The target is probable cold shock protein A, a small bacterial protein from a family known for binding single-stranded nucleic acids. The binder is an antibody Fv with a heavy and a light chain, each numbered sequentially rather than by an antibody scheme.

Target sequence: MSTGDTLARSTDRGLRSGTVRWFNEDQGFGFIAPDDGSEDVFVHISEIAGDGHRCLADGQTVRFEVCRTATGDQARNVRVR

Starting Fv: VH: QVQLQESGPGLVKPSETLSLTCTVSGFSVVRYQSHWVRQAPGKGLEWLGVIAQIGFNMYNTPFTSRLTISVDTSKNQFSLKLSSVTAADTAVYYCARARASVIDHWGQGTLVTVSS VL: EIVLTQSPDFQSVTPKEKVTITCRASQSVGSYLHWYQQKPDQSPKLLIKHASTLESGIPSRFSGSGSGTDFTLTINSLEAEDAATYYCQQTSSELHTFGQGTKLEIK

Here is the predicted structure of the unmutated complex.
Amino acid sequence: MSTGDTLARSTDRGLRSGTVRWFNEDQGFGFIAPDDGSEDVFVHISEIAGDGHRCLADGQTVRFEVCRTATGDQARNVRVR
Amino acid sequence: QVQLQESGPGLVKPSETLSLTCTVSGFSVVRYQSHWVRQAPGKGLEWLGVIAQIGFNMYNTPFTSRLTISVDTSKNQFSLKLSSVTAADTAVYYCARARASVIDHWGQGTLVTVSS
Amino acid sequence: EIVLTQSPDFQSVTPKEKVTITCRASQSVGSYLHWYQQKPDQSPKLLIKHASTLESGIPSRFSGSGSGTDFTLTINSLEAEDAATYYCQQTSSELHTFGQGTKLEIK
Repeated sequence: MSTGDTLARSTDRGLRSGTVRWFNEDQGFGFIAPDDGSEDVFVHISEIAGDGHRCLADGQTVRFEVCRTATGDQARNVRVR
Repeated sequence: QVQLQESGPGLVKPSETLSLTCTVSGFSVVRYQSHWVRQAPGKGLEWLGVIAQIGFNMYNTPFTSRLTISVDTSKNQFSLKLSSVTAADTAVYYCARARASVIDHWGQGTLVTVSS
Repeated sequence: EIVLTQSPDFQSVTPKEKVTITCRASQSVGSYLHWYQQKPDQSPKLLIKHASTLESGIPSRFSGSGSGTDFTLTINSLEAEDAATYYCQQTSSELHTFGQGTKLEIK
């Protein structure tokens, strides 16, 4: 269960930029490499924002939030830039 | 002291299922990626698959129909099952841990021979 | 599938010489290429991560360079204990692959 990092202030807190390492459409998950060089972050298809088409392409630049969970960090609210 | 140790039968008959367990200490299986890699005698390393995050596995393409990797978080163990084995599956099997997909610790390896 | 081709497959080497091993990827892997050393009858050991970052505890005679498709592992003054097989590995794609290995023997 994540704590302390939810409900970040309006535009800046917790918002990260990164590049999609890969995304497997069939299995519905992939990884994002944050721009700051920190460890890759898991992303599930349910967290990809947007109208209808939920997919990421290798090398896409994204904005996202990170939530710490019992199984590791997960990306939330992932948007293509 | 990070340790990984493979265990399981060293001899498996053709068409049966190869089953191995990796027991780890010094870290939690939930905090790292858990890999299986094998090496046929005299050959190179072959990546089999990974638990990328609990509940989300990736398997190398030739093995997608035969390979299952699972985790028991309460025992701090992960395992491999490879079905319908043939002599081509004879190899040393390694379990390994990774962070950000970089393997930094390997088990000692266990030889599994597939023979009648 | 990303194929990694190492060169040479085998090299007989003399102590104190500089040794260069190459790894060529069939498509770009960025800097997501790692090098492992495997001594006879032992498990592999991580030497270099992300093309050029030396793993803690690895002697400084080892170095790595490259990005994209062409990578090099260098041993700047070979020691007898460096006789081993060396593998590159890419982790750029979801399906990880190893090169076929380069075996170094002492002359």

The site is a strand surface rich in aromatic side chains: Trp22, Phe29, Phe31, Phe42 and His44. It also includes polar Arg21 and Asn24, and loops bearing Gln27, Glu39, Asp40 and Ala70 to Gly72. Antibody residues are marked heavy or light, and unmarked residues belong to the target. All structures and outcomes here are computed predictions, not laboratory measurements. Each round mutates the incumbent, the best design so far, and is compared with it.

## Round 1: heavy 57 and 58

In CDR-H2, heavy asparagine 57 to threonine is paired with heavy methionine 58 to isoleucine, and the pair is predicted to weaken binding greatly. In the incumbent, heavy Asn57 makes a backbone hydrogen bond to Gln27, while heavy Met58 lies against Trp22 and Phe29. Both replacements branch close to the backbone and could strain the loop, but the variant has no reliable pose, and neither mutation can be blamed alone.

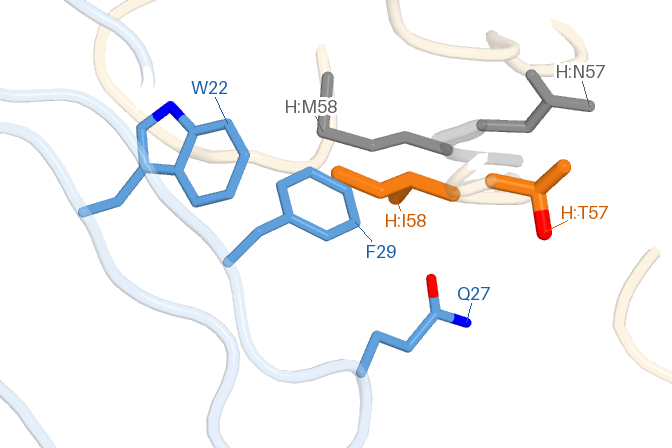
Heavy asparagine 57 to threonine and methionine 58 to isoleucine, with old side chains gray, new ones orange, and target Trp22, Gln27 and Phe29 blue. Throughout, dashed lines are the polar contacts of just the one model drawn; the discussion ignores those that don't recur across predictions.

## Round 2: heavy 54

Changing heavy isoleucine 54 to asparagine sharply weakens predicted binding. The isoleucine rests against Thr71, and a polar amide may be a poor substitute for that nonpolar surface. The variant's placement is too uncertain to show new contacts.

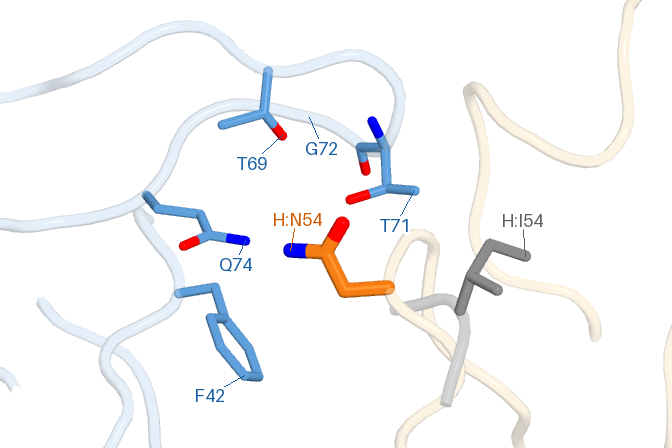
Heavy isoleucine 54 to asparagine, overlaid on the earlier pose near Phe42, Thr71 and Gln74.

## Round 3: heavy 57

With heavy asparagine 57 to phenylalanine, binding is expected to be far weaker. The bond to Gln27 uses the antibody's backbone, so in principle it could survive a new side chain. A bulky ring may disturb the loop shape that presents it, though there is no dependable structure to confirm this.

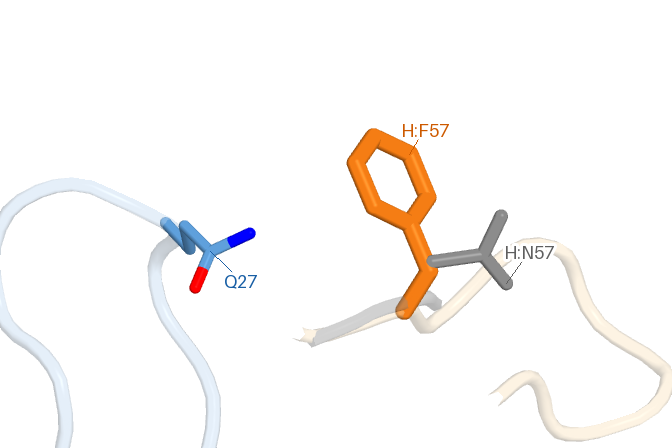
Heavy asparagine 57 to phenylalanine, superimposed on the earlier pose beside Gln27.

## Round 4: light 94

Light glutamate 94 to leucine, in CDR-L3, is predicted to weaken binding severely. The glutamate lies against Trp22 and Asn24 and hydrogen-bonds to the latter. The variant cannot be placed with confidence, but leucine's side chain has no way to form that bond, a plausible reason for the loss.

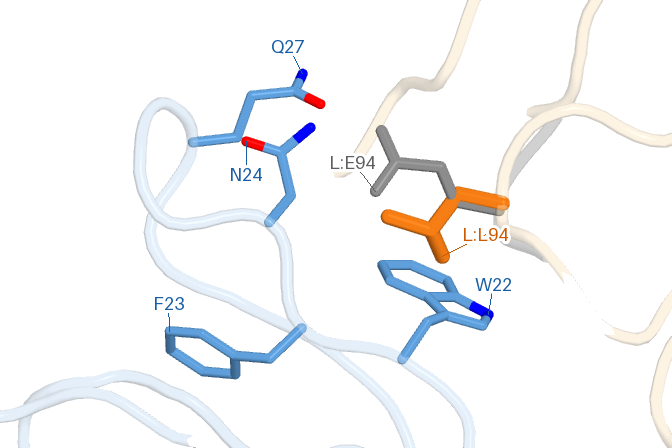
Light glutamate 94 to leucine, laid onto the earlier pose near Trp22 and Asn24.

## Round 5: heavy 56

Heavy phenylalanine 56 to isoleucine brings a large drop in predicted binding. This CDR-H2 ring nestles among Phe29, Phe42 and His44. A smaller, branched side chain probably cannot match its broad contact with those rings, although where the variant sits remains unresolved.

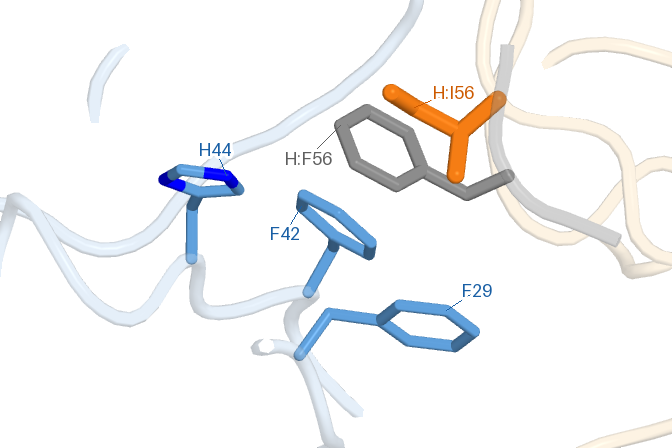
Heavy phenylalanine 56 to isoleucine, with Phe29, Phe42 and His44.

## Round 6: heavy 30 and 99

Together, heavy valine 30 to alanine and heavy arginine 99 to glutamine are predicted to weaken binding greatly. Heavy Val30, in CDR-H1, only grazes Ala70 and Thr71, whereas heavy Arg99, in CDR-H3, rests on Glu39 and forms a salt bridge with it. Glutamine gives up that charge and some reach, but with paired mutations and no trustworthy pose, the cause stays open.

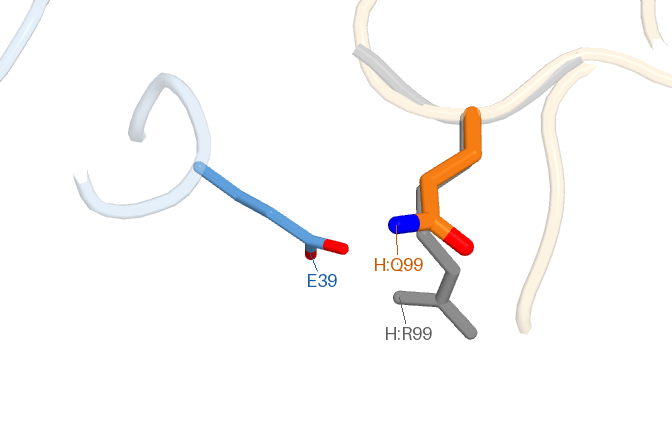
Heavy arginine 99 to glutamine, overlaid on the earlier pose beside Glu39.

## Round 7: heavy 58

Heavy methionine 58 to alanine leaves modelled binding much weaker. No clear pose emerges, but a methyl group is unlikely to cover Trp22 and Phe29 as the long, flexible methionine does. The starting design remains the incumbent.

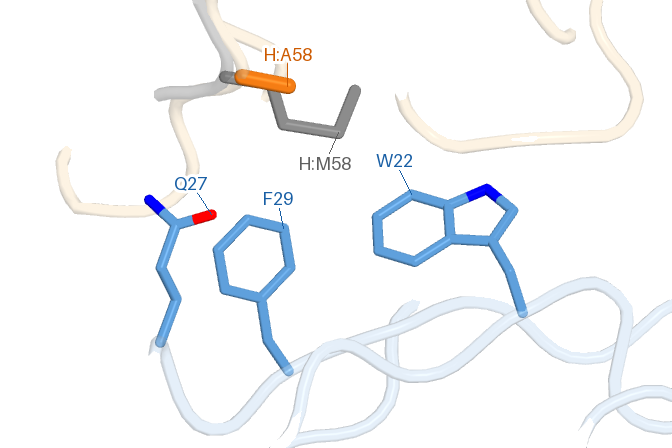
Heavy methionine 58 to alanine, laid onto the earlier pose with Trp22, Gln27 and Phe29.

## Round 8: heavy 101

Heavy serine 101 to phenylalanine, in CDR-H3, is predicted to strengthen binding greatly. The serine merely brushes Arg21, while the new ring reaches Phe31. The likely benefit is that a large hydrophobic side chain now covers aromatic surface that serine leaves unused. This variant becomes the incumbent.

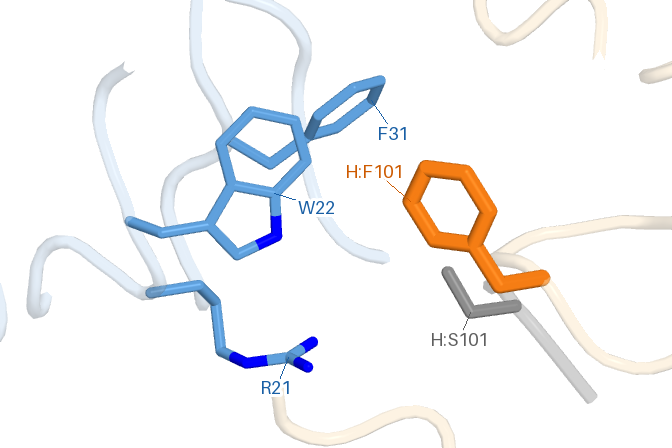
Heavy serine 101 to phenylalanine, with Arg21, Trp22 and Phe31.

## Round 9: heavy 54

Mutating heavy isoleucine 54 to leucine weakens predicted binding. The side chain trades Thr71 for Phe42, and heavy Ala52 loses its contact with Phe31. Leucine is as large and about as nonpolar as isoleucine, so this result and the asparagine of round 2 suggest that shape matters here along with hydrophobicity. The isoleucine stays.

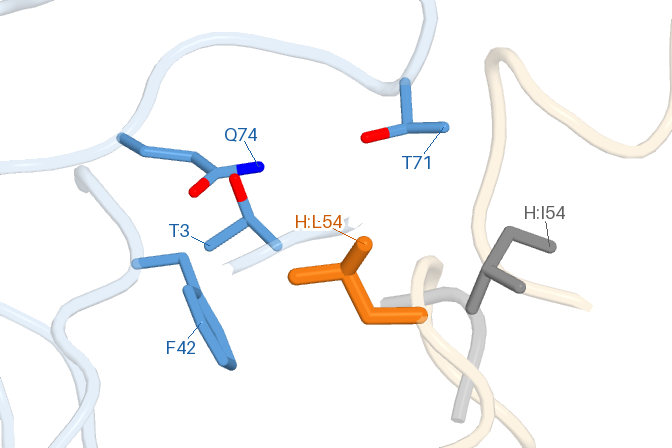
Heavy isoleucine 54 to leucine, near Phe42, Thr71 and Gln74.

## Round 10: heavy 31 and 58

Heavy arginine 31 to leucine comes with heavy methionine 58 to valine, and binding is predicted to strengthen. In CDR-H1, the arginine's hydrogen bond to the Ala70 backbone gives way to leucine packing against Thr71. Heavy Val58 keeps Phe29 but no longer reaches Trp22, which heavy Phe101 now contacts.

That handover may explain why a shorter residue at heavy 58 is tolerated here, since the variants of rounds 1 and 7 lack the phenylalanine. Neither mutation is tested alone, so the gain belongs to the pair, and both are carried forward.

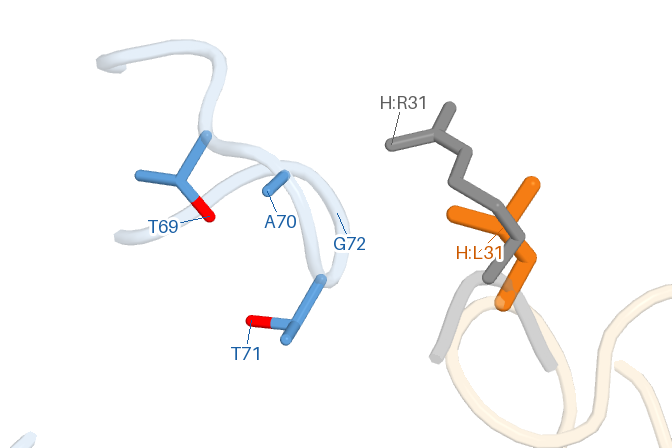
Heavy arginine 31 to leucine, beside the target loop from Thr69 to Gly72.

## Round 11: heavy 101

Heavy phenylalanine 101 to leucine is expected to weaken binding sharply. Leucine still meets Phe31 but loses Trp22, and a new contact between heavy Ala100 and Glu39 does not compensate. Hydrophobicity alone seems insufficient, with the flat ring better able to span the target's aromatics. The incumbent keeps its phenylalanine.

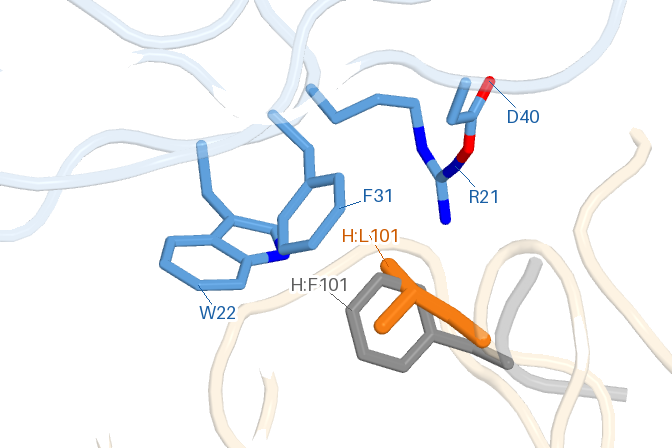
Heavy phenylalanine 101 to leucine, with Arg21, Trp22, Phe31 and Asp40.

## Round 12: heavy 100

With heavy alanine 100 to serine, predicted binding strengthens. The alanine hardly reaches Asp40, whereas serine sits against it and hydrogen-bonds to its backbone and to Glu39. The added hydroxyl suits this acidic loop, apparently enough to outweigh losing the salt bridge from heavy Arg99 to Glu39 and a hydrogen bond from heavy Gln53 to Thr71. The serine joins the incumbent.

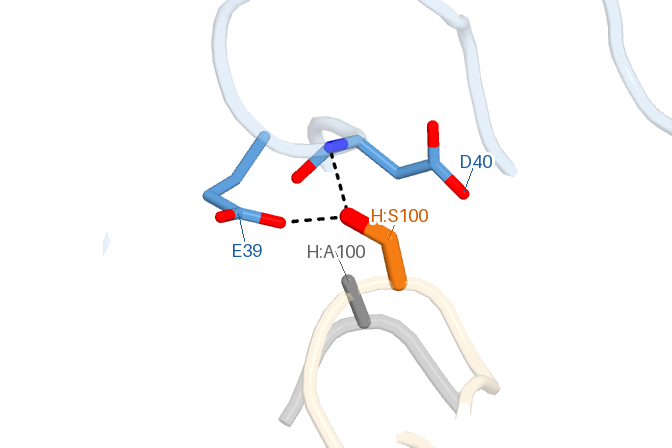
Heavy alanine 100 to serine, beside Glu39 and Asp40.

## Round 13: heavy 31 and 52

Combining heavy leucine 31 to arginine with heavy alanine 52 to leucine is predicted to weaken binding. In the current incumbent, heavy Leu31 only skims Ala70, Thr71 and Gly72. Arginine forms a salt bridge with Asp73 and a hydrogen bond to the Thr69 backbone, but also presses against the like charge of Arg68.

In CDR-H2, heavy Leu52 adds Trp22 and Phe29 to the alanine's Phe31 contact, while heavy Asn57 loses its bond to Gln27. Repulsion, crowding or both could be responsible. Neither mutation is kept.

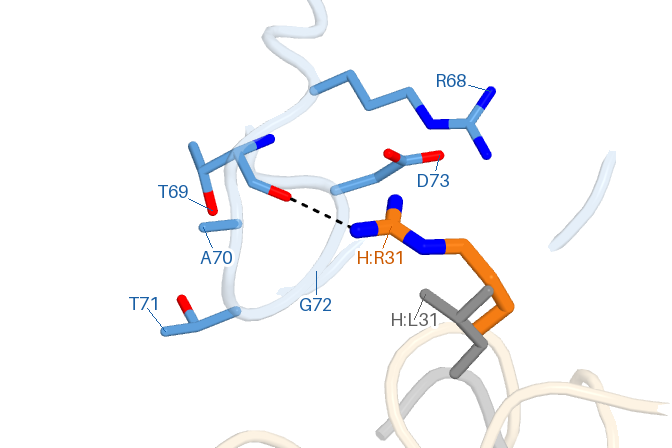
Heavy leucine 31 to arginine, with the target stretch from Arg68 to Asp73.

## Round 14: heavy 31 and 101

Heavy leucine 31 to alanine and heavy phenylalanine 101 to tryptophan together weaken modelled binding. The alanine makes no lasting contact. Tryptophan retains Trp22 and Phe31 and hydrogen-bonds to Asp40, but heavy Ser100 loses its Glu39 bond and its packing against Asp40, while the heavy Arg99 salt bridge returns. The larger ring may displace its neighbour, though its effect cannot be separated from the alanine's. The incumbent stands.

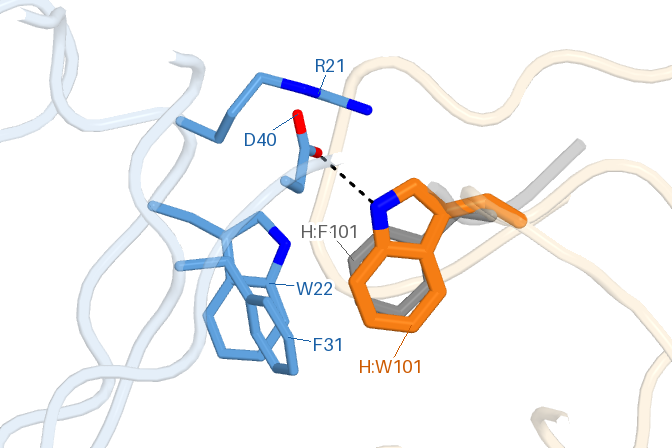
Heavy phenylalanine 101 to tryptophan, near Trp22, Phe31 and Asp40.

## Round 15: heavy 52

Heavy alanine 52 to isoleucine is predicted to weaken binding greatly. Alanine touches Phe31, while isoleucine also reaches Trp22, Phe29 and Phe42, and heavy Arg99 regains its salt bridge. These added contacts do not explain the loss. One inference, consistent with the leucine of round 13, is that bulk here keeps the surrounding loops from seating well. The alanine is retained.

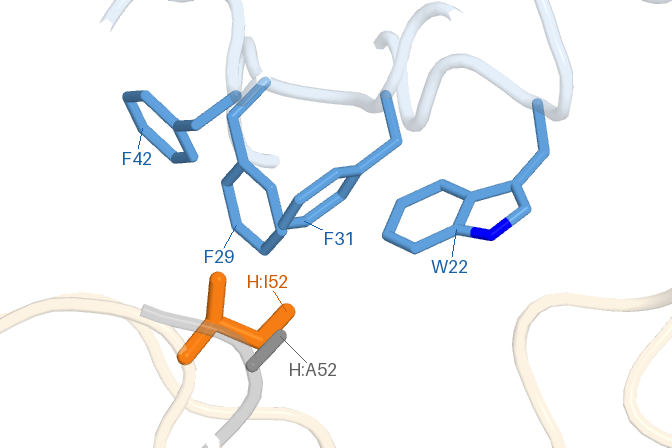
Heavy alanine 52 to isoleucine, among Trp22, Phe29, Phe31 and Phe42.

## The resulting design

The best design overall comes from round 12 and is predicted to bind far more strongly than the start. Its mutations are all in the heavy chain: arginine 31 to leucine, methionine 58 to valine, alanine 100 to serine and serine 101 to phenylalanine.

Final Fv: VH: QVQLQESGPGLVKPSETLSLTCTVSGFSVVLYQSHWVRQAPGKGLEWLGVIAQIGFNVYNTPFTSRLTISVDTSKNQFSLKLSSVTAADTAVYYCARARSFVIDHWGQGTLVTVSS VL: EIVLTQSPDFQSVTPKEKVTITCRASQSVGSYLHWYQQKPDQSPKLLIKHASTLESGIPSRFSGSGSGTDFTLTINSLEAEDAATYYCQQTSSELHTFGQGTKLEIK

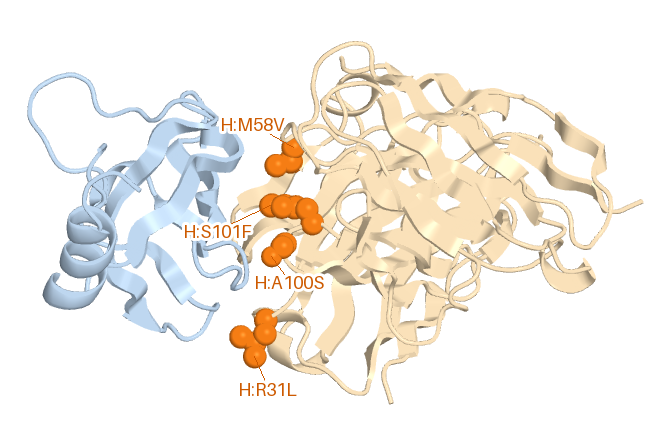
The whole final complex, with the target pale blue, the antibody pale orange, and side chains that differ from the start as orange spheres.

The predictions favor meeting this target's aromatic face with phenylalanines: heavy Phe56 against Phe29, Phe42 and His44, and heavy Phe101 across Trp22 and Phe31. They prefer a small alanine at heavy 52 and isoleucine at heavy 54, against Thr71. Heavy Leu31 and heavy Val58 are supported only as a pair, with heavy Phe101 present.

Around that core, they favor polar partners: heavy Ser100 for Glu39 and Asp40, light Glu94 for Asn24, and heavy Asn57 with its backbone bond to Gln27. The final model also sets heavy Arg99 against Glu39, heavy Gln53 against Phe42 and the Thr71 backbone, and light Tyr32 and light Thr91 at Arg21, though none of these is varied alone.

The changes to avoid, on these predictions, are extra bulk at heavy 52 or 57, leucine or asparagine at heavy 54, aliphatic replacements for the rings at heavy 56 and 101, and a nonpolar residue at light 94. Alanine at heavy 58 is also disfavored, at least in the starting design. Side chains that fit without disturbing their neighbours appear to matter more than those that simply touch more of the target.